The target is a PglD N-terminal domain-containing protein from the Bacteroidota/Chlorobiota group, and the starting design is a helical minibinder of 64 residues.

Target sequence: MDKLFIVGAGSVGGHIASNWEGYSKGQKLWGFLDDDSSKHGKEFCGYPVLGGLDFLKNYPGSKLIIGIAFSQIKSKIITRLNNIGNFIFPAIISKNAWISNGVNIAEGTIIYPGTAVNYGCEIGSFVVINMNCALGHDVIIGDYTSLAPGVNLGGHTNIGIGVEMGIGTSTKQTIRIEDFAIVGGQAMVIEDIPAYSKSAGVPAKLLLRHEIKKIYPNLKYNTF

Starting design: MLTQEQKFRLADALEEAEDEEELVEFFTEFAKEVREEGDEEAFAFFMEVARMLFDEETIEEILS

Modelled complex:
């Protein structure tokens, strides 16, 4: 019998575990794996934290849910897992999400309740789509991208790899948001957004780091 | 075009750098790597990213 674990005893993993009946399709959730040793042997959201990732050396071929939204952490964990063994990363879709016929959803992706995905969408691997998002027709979502609650994407919008769309962000139709862009919450995107950039506001505007630093000279780089 | 490995390394640098000196050092070495590969589109893309982060004086340092 295949074992099923959640990697990451945090907010995404806790949501899935707390609401497991809405995701399970009859599968048993065995527990969490988290490298924070202070969590080991405790329960989180009704399930035990069984150990760190090295626990999986004893469970080759297990199914894993990557309960982590941040793309760079996710990528590092998946690389480490592939060095441990050959695991299966099922797409985990809430029974309360509405998914049109003909939508393609790749491995490891998590879709929360209340989200609606229209026809023609292509959703990449290890994407997290939080509550109450609306994806217009023919939307493309690149691998590792995270959509916070209430994100609304106009039809034909193309979201790259590792993008972070903040809570309540919207786009008009036919927008391209390039790899690793970050869009601040409540932004209304009316122009394409370049890779590795940050944008915010209504309408969304680029936040050029060196200009922001003149105003806030003590701003840390990783906060940008 | 940057490789997927290069894309993630660039994203990691932007997230993990503790100060401007560390980030400039990464960009200087990354610029050399991308330039040596000879892919003009990848280099133009990298420079677009750099211009959102650094002023012109710092860009000149990165390319020197």
């Amino acid at each position: 019998m295949d074992k099923l674990f959640i990697v990451g005893a945090g907010s995404v993993g806790g949501h899935i575990a707390s609401n497991w009946e809405g995701y399970s399709k009859g599968q048993k959730l065995w527990g969490f794996l988290d490298d924070d040793s202070s969590k080991h042997g405790k329960e989180f959201c009704g399930y035990p934290v069984l150990g760190g990732l090295d626990f999986l050396k004893n469970y080759p071929g297990s199914k894993l849910i990557i309960g982590i939204a941040f793309s760079q952490i996710k990528s590092k964990i998946i690389t480490r897992l592939n060095n441990i063994g050959n695991f299966i990363f099922p797409a985990i879709i809430s029974k309360n999400a509405w998914i049109s016929n003909g939508v393609n959803i790749a491995e490891g992706t998590i879709i929360y309740p209340g989200t609606a995905v229209n026809y023609g969408c292509e959703i990449g691997s290890f994407v997290v789509i939080n509550m109450n998002c609306a994806l217009g027709h023919d939307v493309i979502i690149g691998d590792y991208t995270s959509l916070a609650p209430g994100v609304n994407l106009g039809g034909h919008t193309n979201i790259g790899i590792g993008v972070e769309m903040g809570i309540g962000t919207s786009t008009k139709q036919t927008i391209r948001i390039e790899d690793f862009a970050i869009v601040g919450g409540q932004a209304m995107v009316i122009e394409d957004i370049p890779a590795y950039s940050k944008s915010a506001g209504v309408p969304a505007k680029l936040l050029l780091r060196h200009e922001i630093k003149k105003i806030y000279p003590n701003l840390k780089y990783n906060t940008f | 075009m940057l490789t997927q490995e290069q894309k993630f390394r660039l994203a990691d640098a932007l997230e993990e750098a503790e100060d401007e000196e560390e980030l400039v050092e990464f960009f200087t070495e990354f610029a050399k790597e991308v330039r040596e590969e000879g892919d003009e589109e990848a280099f133009a893309f990298f420079m677009e990213v750099a211009r959102m982060l650094f002023d012109e004086e710092t860009i000149e340092e990165i390319l020197s």

The binder rests mainly on its first and third helices. On the first, K7 forms a salt bridge with target D179, while F8 lies against target S75, Y144, I161 and F180. Binder L10, L14, F45 and V49 gather around target Y196. Toward the end of the third helix, M52 meets target P194, S197 and L208, and L53 leans on target R209.

All structures and outcomes here are computed predictions, with no experiment to confirm them. Each mutant is built on the running best and compared with it.

## Mutant 1

What does K7M/E15H, in the first helix, do to the starting design?

Result: Predicted binding is far weaker. Binder K7 can pair with target D179, which neutral methionine cannot, and E15 normally touches target F70. The mutant cannot be placed reliably, so its contacts are unknown, and neither mutation can be blamed alone.

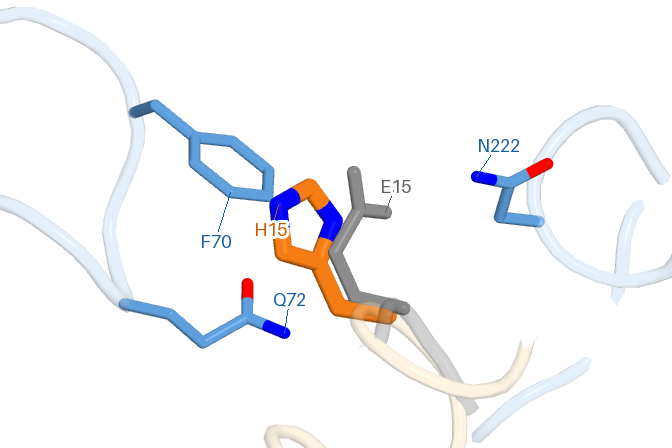
E15H laid onto the earlier pose, with the old side chain gray, the new one orange and target F70, Q72 and N222 blue. Here and below, any dashes link polar atoms that lie close in one sampled model; the description keeps to bonds found in a majority of the models.

## Mutant 2

How does L53E, in the third helix, fare?

Result: Predicted affinity is about the same. Glutamate keeps leucine's packing against target R209 and adds a salt bridge to it. The cost of taking a charge out of water may offset that gain. The mutation is not kept.

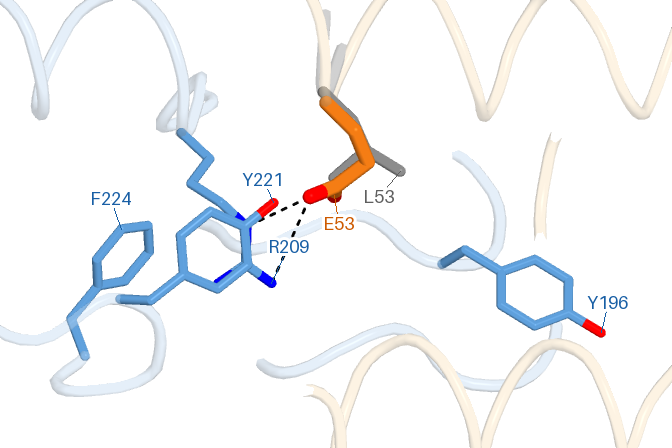
L53E beside target Y196, R209, Y221 and F224.

## Mutant 3

What about L53Q at the same position?

Result: This mutant is predicted to bind better and becomes the running best. Packing against target R209 gives way to a hydrogen bond between the backbones of binder Q53 and target H210. That bond uses no side chain, so glutamine may help indirectly, by changing how the helix end settles.

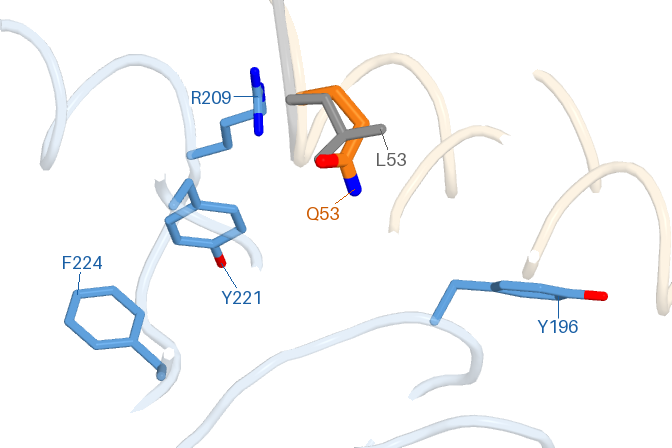
L53Q beside target Y196, R209, Y221 and F224.

## Mutant 4

What follows from L10G in the first helix?

Result: Predicted affinity falls. Leucine rests on target Y196, which glycine hardly reaches. A few contacts form elsewhere, but binder R51 loses a backbone hydrogen bond to target H210. Less cover for the aromatic ring and a more flexible helix are both plausible causes.

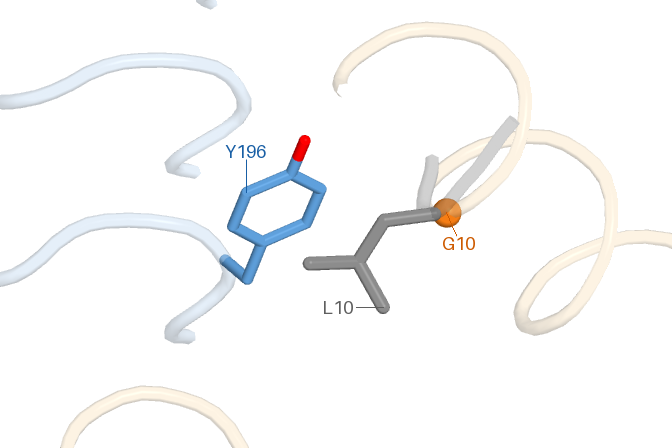
L10G next to target Y196.

## Mutant 5

How does M52V, in the third helix, compare?

Result: Predicted binding is stronger, and M52V is carried forward. Valine keeps methionine's contacts with target P194, S197 and L208 and the backbone hydrogen bond to target R209. Among other shifts, binder D12 gains a hydrogen bond to target Q72, while binder E15 eases off target F70. A compact, less flexible side chain may seat the binder better.

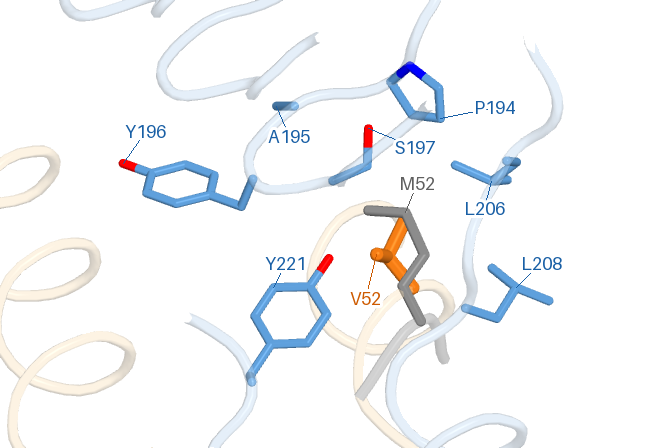
M52V among target P194, Y196, S197 and L208.

## Mutant 6

What is the effect of F54L, in the loop after the third helix?

Result: The mutant is expected to be a weaker binder. Phenylalanine only grazes target R209 and H210, and leucine only H210, which explains little. Binder E20 does lose a salt bridge to target R209, although binder L14 and Q53 gain hydrogen bonds to that arginine.

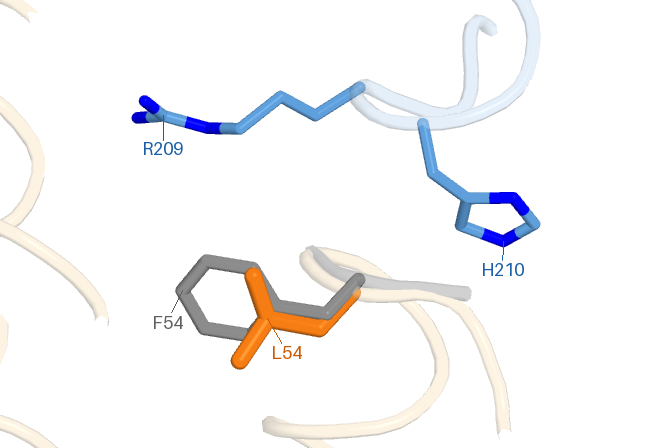
F54L near target R209 and H210.

## Mutant 7

What happens with F8Q in the first helix?

Result: Predicted affinity falls sharply. Phenylalanine nestles among target S71, Q72, S75, Y144 and F180, whereas the glutamine mutant has no dependable placement. A polar amide is probably a poor substitute for a ring on this partly aromatic patch.

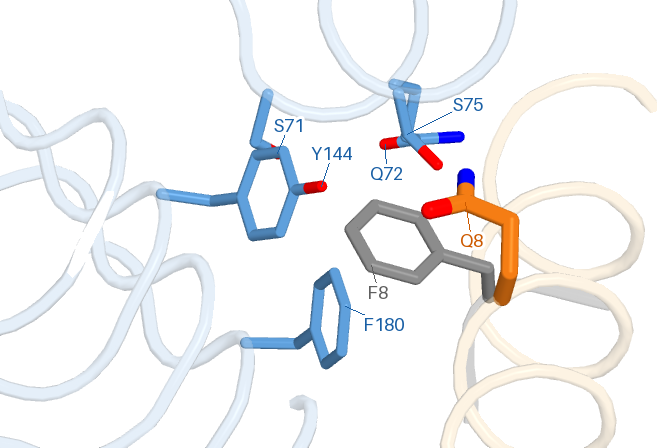
F8Q laid onto the earlier pose, with target S71, Q72, S75, Y144 and F180.

## Mutant 8

Where does V52A leave the design?

Result: It is predicted to bind worse. The backbone hydrogen bond to target R209 survives, but the packing against target P194, S197 and L208 disappears. Alanine seems too small to fill the site.

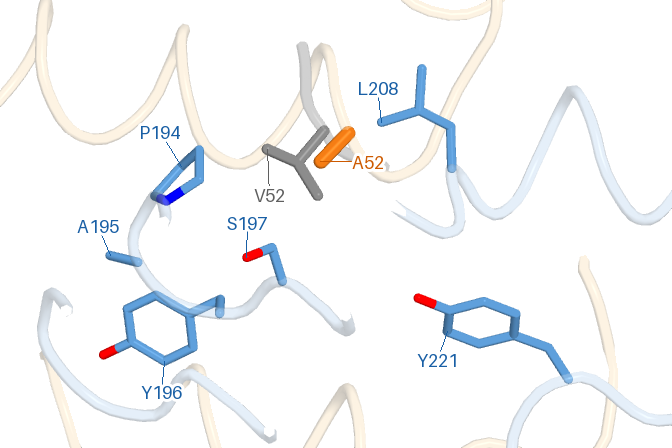
V52A among target P194, Y196, S197 and L208.

## Mutant 9

How does the aromatic pair K7W/E15F perform?

Result: Predicted binding is weaker. Tryptophan lies against target I161 and F180 and keeps the backbone hydrogen bond to target Y196, but lysine's salt bridge to target D179 is gone. Binder position 15 makes only glancing contact before and after. Binder D12 also loses its bond to target Q72, and V52 its contact with target P194. The missing charge is a likely factor, though the mutations are not separated.

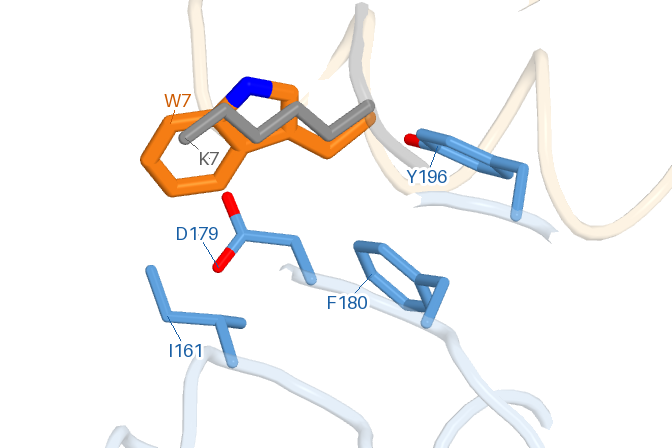
K7W with target I161, D179, F180 and Y196.

## Mutant 10

What does adding a hydroxyl through F8Y do?

Result: Predicted affinity drops. Tyrosine keeps most of the ring's packing, reaches target I161 and hydrogen bonds to target S71, while binder V52 slips off target P194. Accommodating the hydroxyl may cost more than its bond returns.

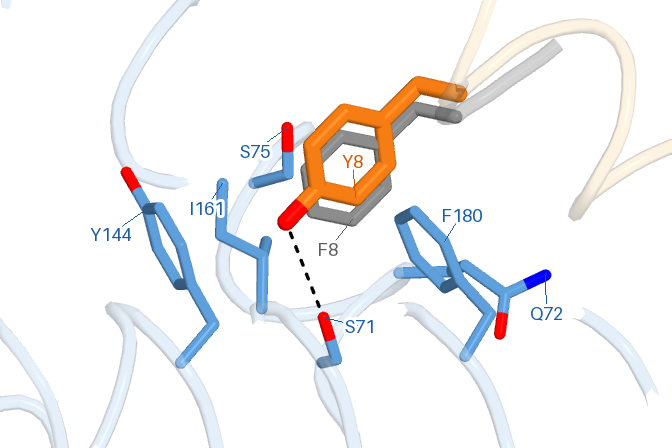
F8Y with target S71, Y144, I161 and F180.

## Mutant 11

How does the loop respond to F54M?

Result: Predicted binding is essentially unchanged, and F54 stays. Methionine brushes target H210, where phenylalanine brushes both R209 and H210. These faint contacts do not explain why methionine is tolerated and leucine is not.

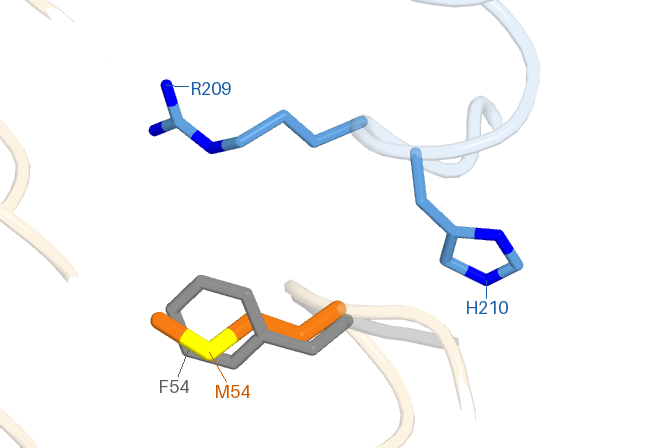
F54M near target R209 and H210.

## Mutant 12

What comes of E18D, in the loop after the first helix?

Result: Predicted affinity holds about level, and E18 stays. Glutamate only skims target K220 and aspartate makes no lasting contact, so little appears to be at stake.

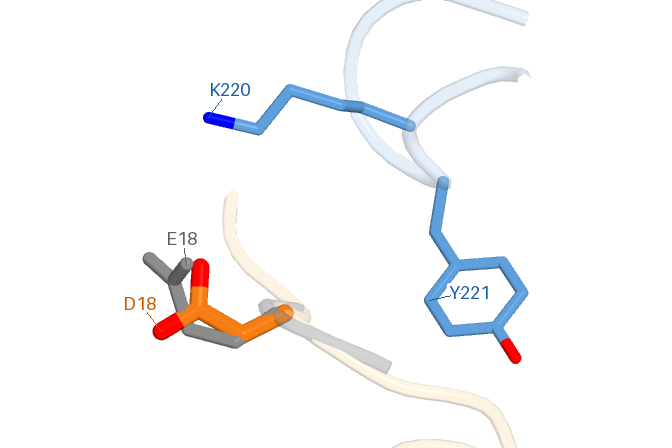
E18D near target K220 and Y221.

## Mutant 13

What does Q53M do?

Result: The mutant is predicted to bind far worse. In the running best, Q53 lies against target R209 and hydrogen bonds to the backbone of target Y196. Methionine keeps only the packing, and binder V52 loses target P194. Together with leucine and glutamate, this suggests that the site favors a neutral side chain able to donate a hydrogen bond.

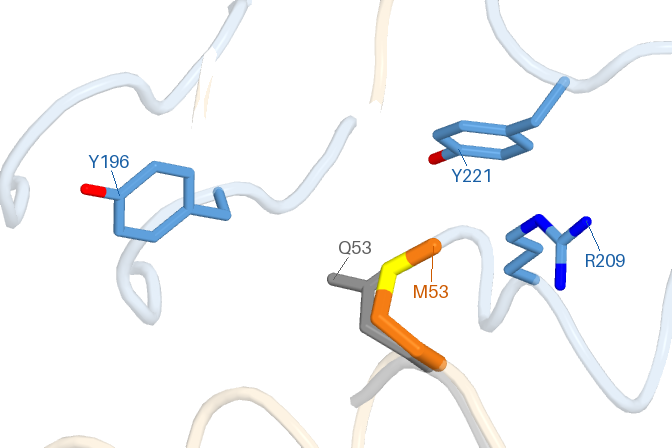
Q53M beside target Y196, R209 and Y221.

## Mutant 14

How does E15L/V49A, spanning the first and third helices, turn out?

Result: Predicted affinity rises, and both mutations join the running best. Leucine settles against target F70, which glutamate was scarcely touching. Alanine keeps valine's contact with target Y196, and binder F45 now reaches target D179. A nonpolar partner plausibly suits F70, but either mutation could account for the gain.

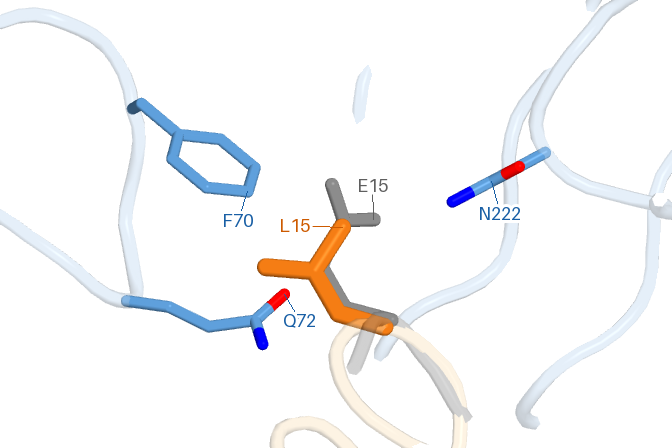
E15L with target F70, Q72 and N222.

## Mutant 15

What is the outcome of D12Y/V52T?

Result: This is expected to be a much weaker binder. Tyrosine lies along target Q72 and K76 and bonds to the Q72 backbone, but gives up aspartate's salt bridge to K76. Binder A11 also loses its backbone hydrogen bond to target Q72. Threonine keeps valine's contacts while bringing a hydroxyl to them. Either the lost charge or the added polarity could be responsible.

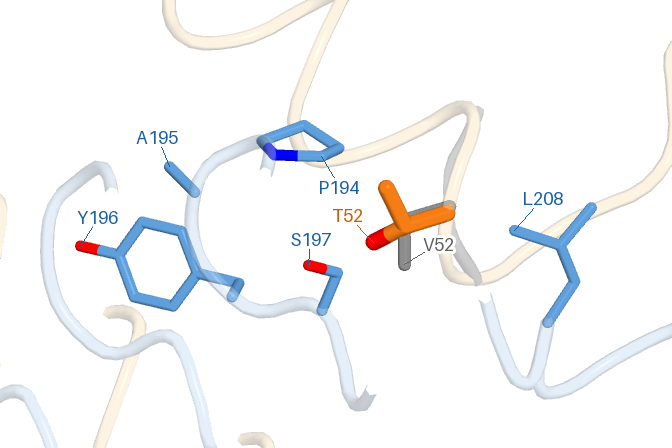
V52T among target P194, Y196, S197 and L208.

## Mutant 16

What does Q4N, early in the first helix, bring?

Result: Predicted binding stays much the same, so Q4 remains. Glutamine sits at the fringe of target D143, Y144 and I161, and the shorter asparagine just grazes I161. There seems to be little contact to lose.

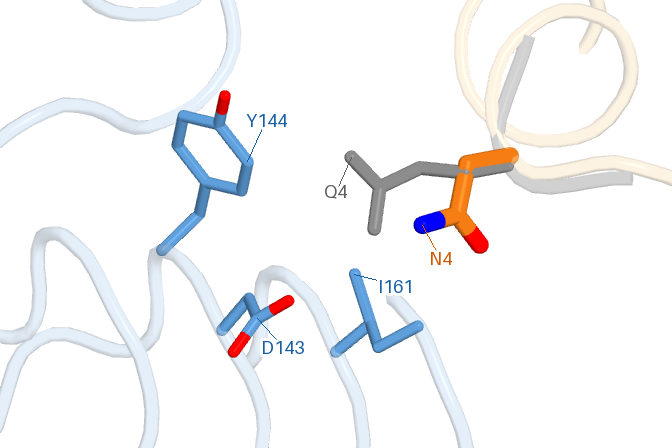
Q4N near target D143, Y144 and I161.

## Mutant 17

And what of Q4R?

Result: Predicted affinity hardly moves, and the mutation is not kept. Arginine replaces glutamine's faint contacts with a salt bridge to target D143. At the edge of an interface, competition from water may leave such a pair worth little.

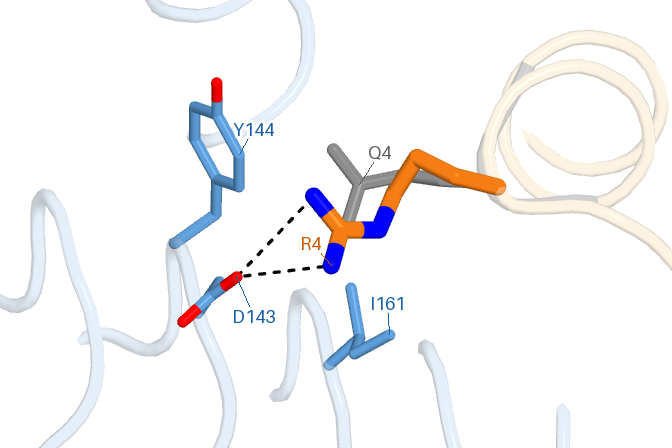
Q4R near target D143, Y144 and I161.

## Mutant 18

How does K7V compare with the running best?

Result: Predicted binding is far weaker. Valine keeps the packing against target D179 and F180 and the backbone hydrogen bond to target Y196, but cannot form the salt bridge to D179. Nearby contacts rearrange, with binder F8 losing target S71 and Q72, and binder D12 its bond to Q72. This single mutation points to lysine's charge and reach as important.

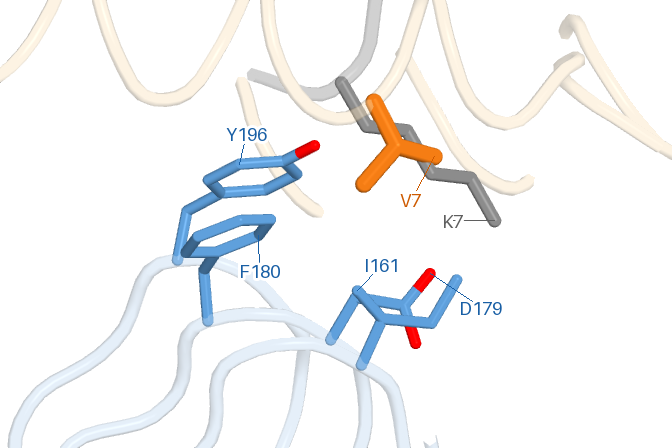
K7V with target I161, D179, F180 and Y196.

## The final design

The overall best is mutant 14, which carries E15L/V49A/M52V/L53Q relative to the start. It is predicted to bind far better than the starting design, and its interface is modelled with confidence.

Final design: MLTQEQKFRLADALLEAEDEEELVEFFTEFAKEVREEGDEEAFAFFMEAARVQFDEETIEEILS

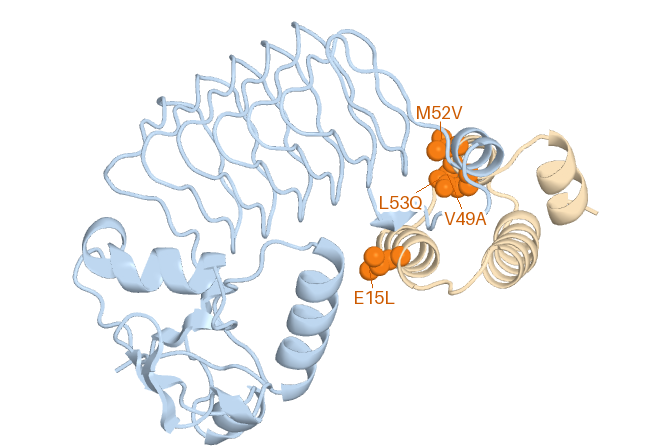
The final complex, with the target pale blue, the binder pale orange and the side chains that differ from the start as orange spheres.

## What this target wants

On the binder's first helix, the predictions favor lysine at 7 to pair with target D179, and phenylalanine at 8 against target Y144 and F180. Leucine at 10 covers target Y196, alongside binder L14, F45 and A49. The best design also has aspartate at 12 facing target Q72 and K76, and leucine at 15 on target F70, though positions 12, 15 and 49 are never changed alone.

On the third helix, they favor a compact nonpolar valine at 52 against target P194 and S197, and glutamine at 53 to hydrogen bond with the target backbone. Binder positions 4 and 18 appear indifferent to the changes tried.

The predictions argue against removing the charge at binder position 7, adding polarity at 8, cutting 10 to glycine or 52 to alanine, making 53 nonpolar, or placing leucine at 54. An extra salt bridge or hydrogen bond does not by itself ensure stronger predicted binding.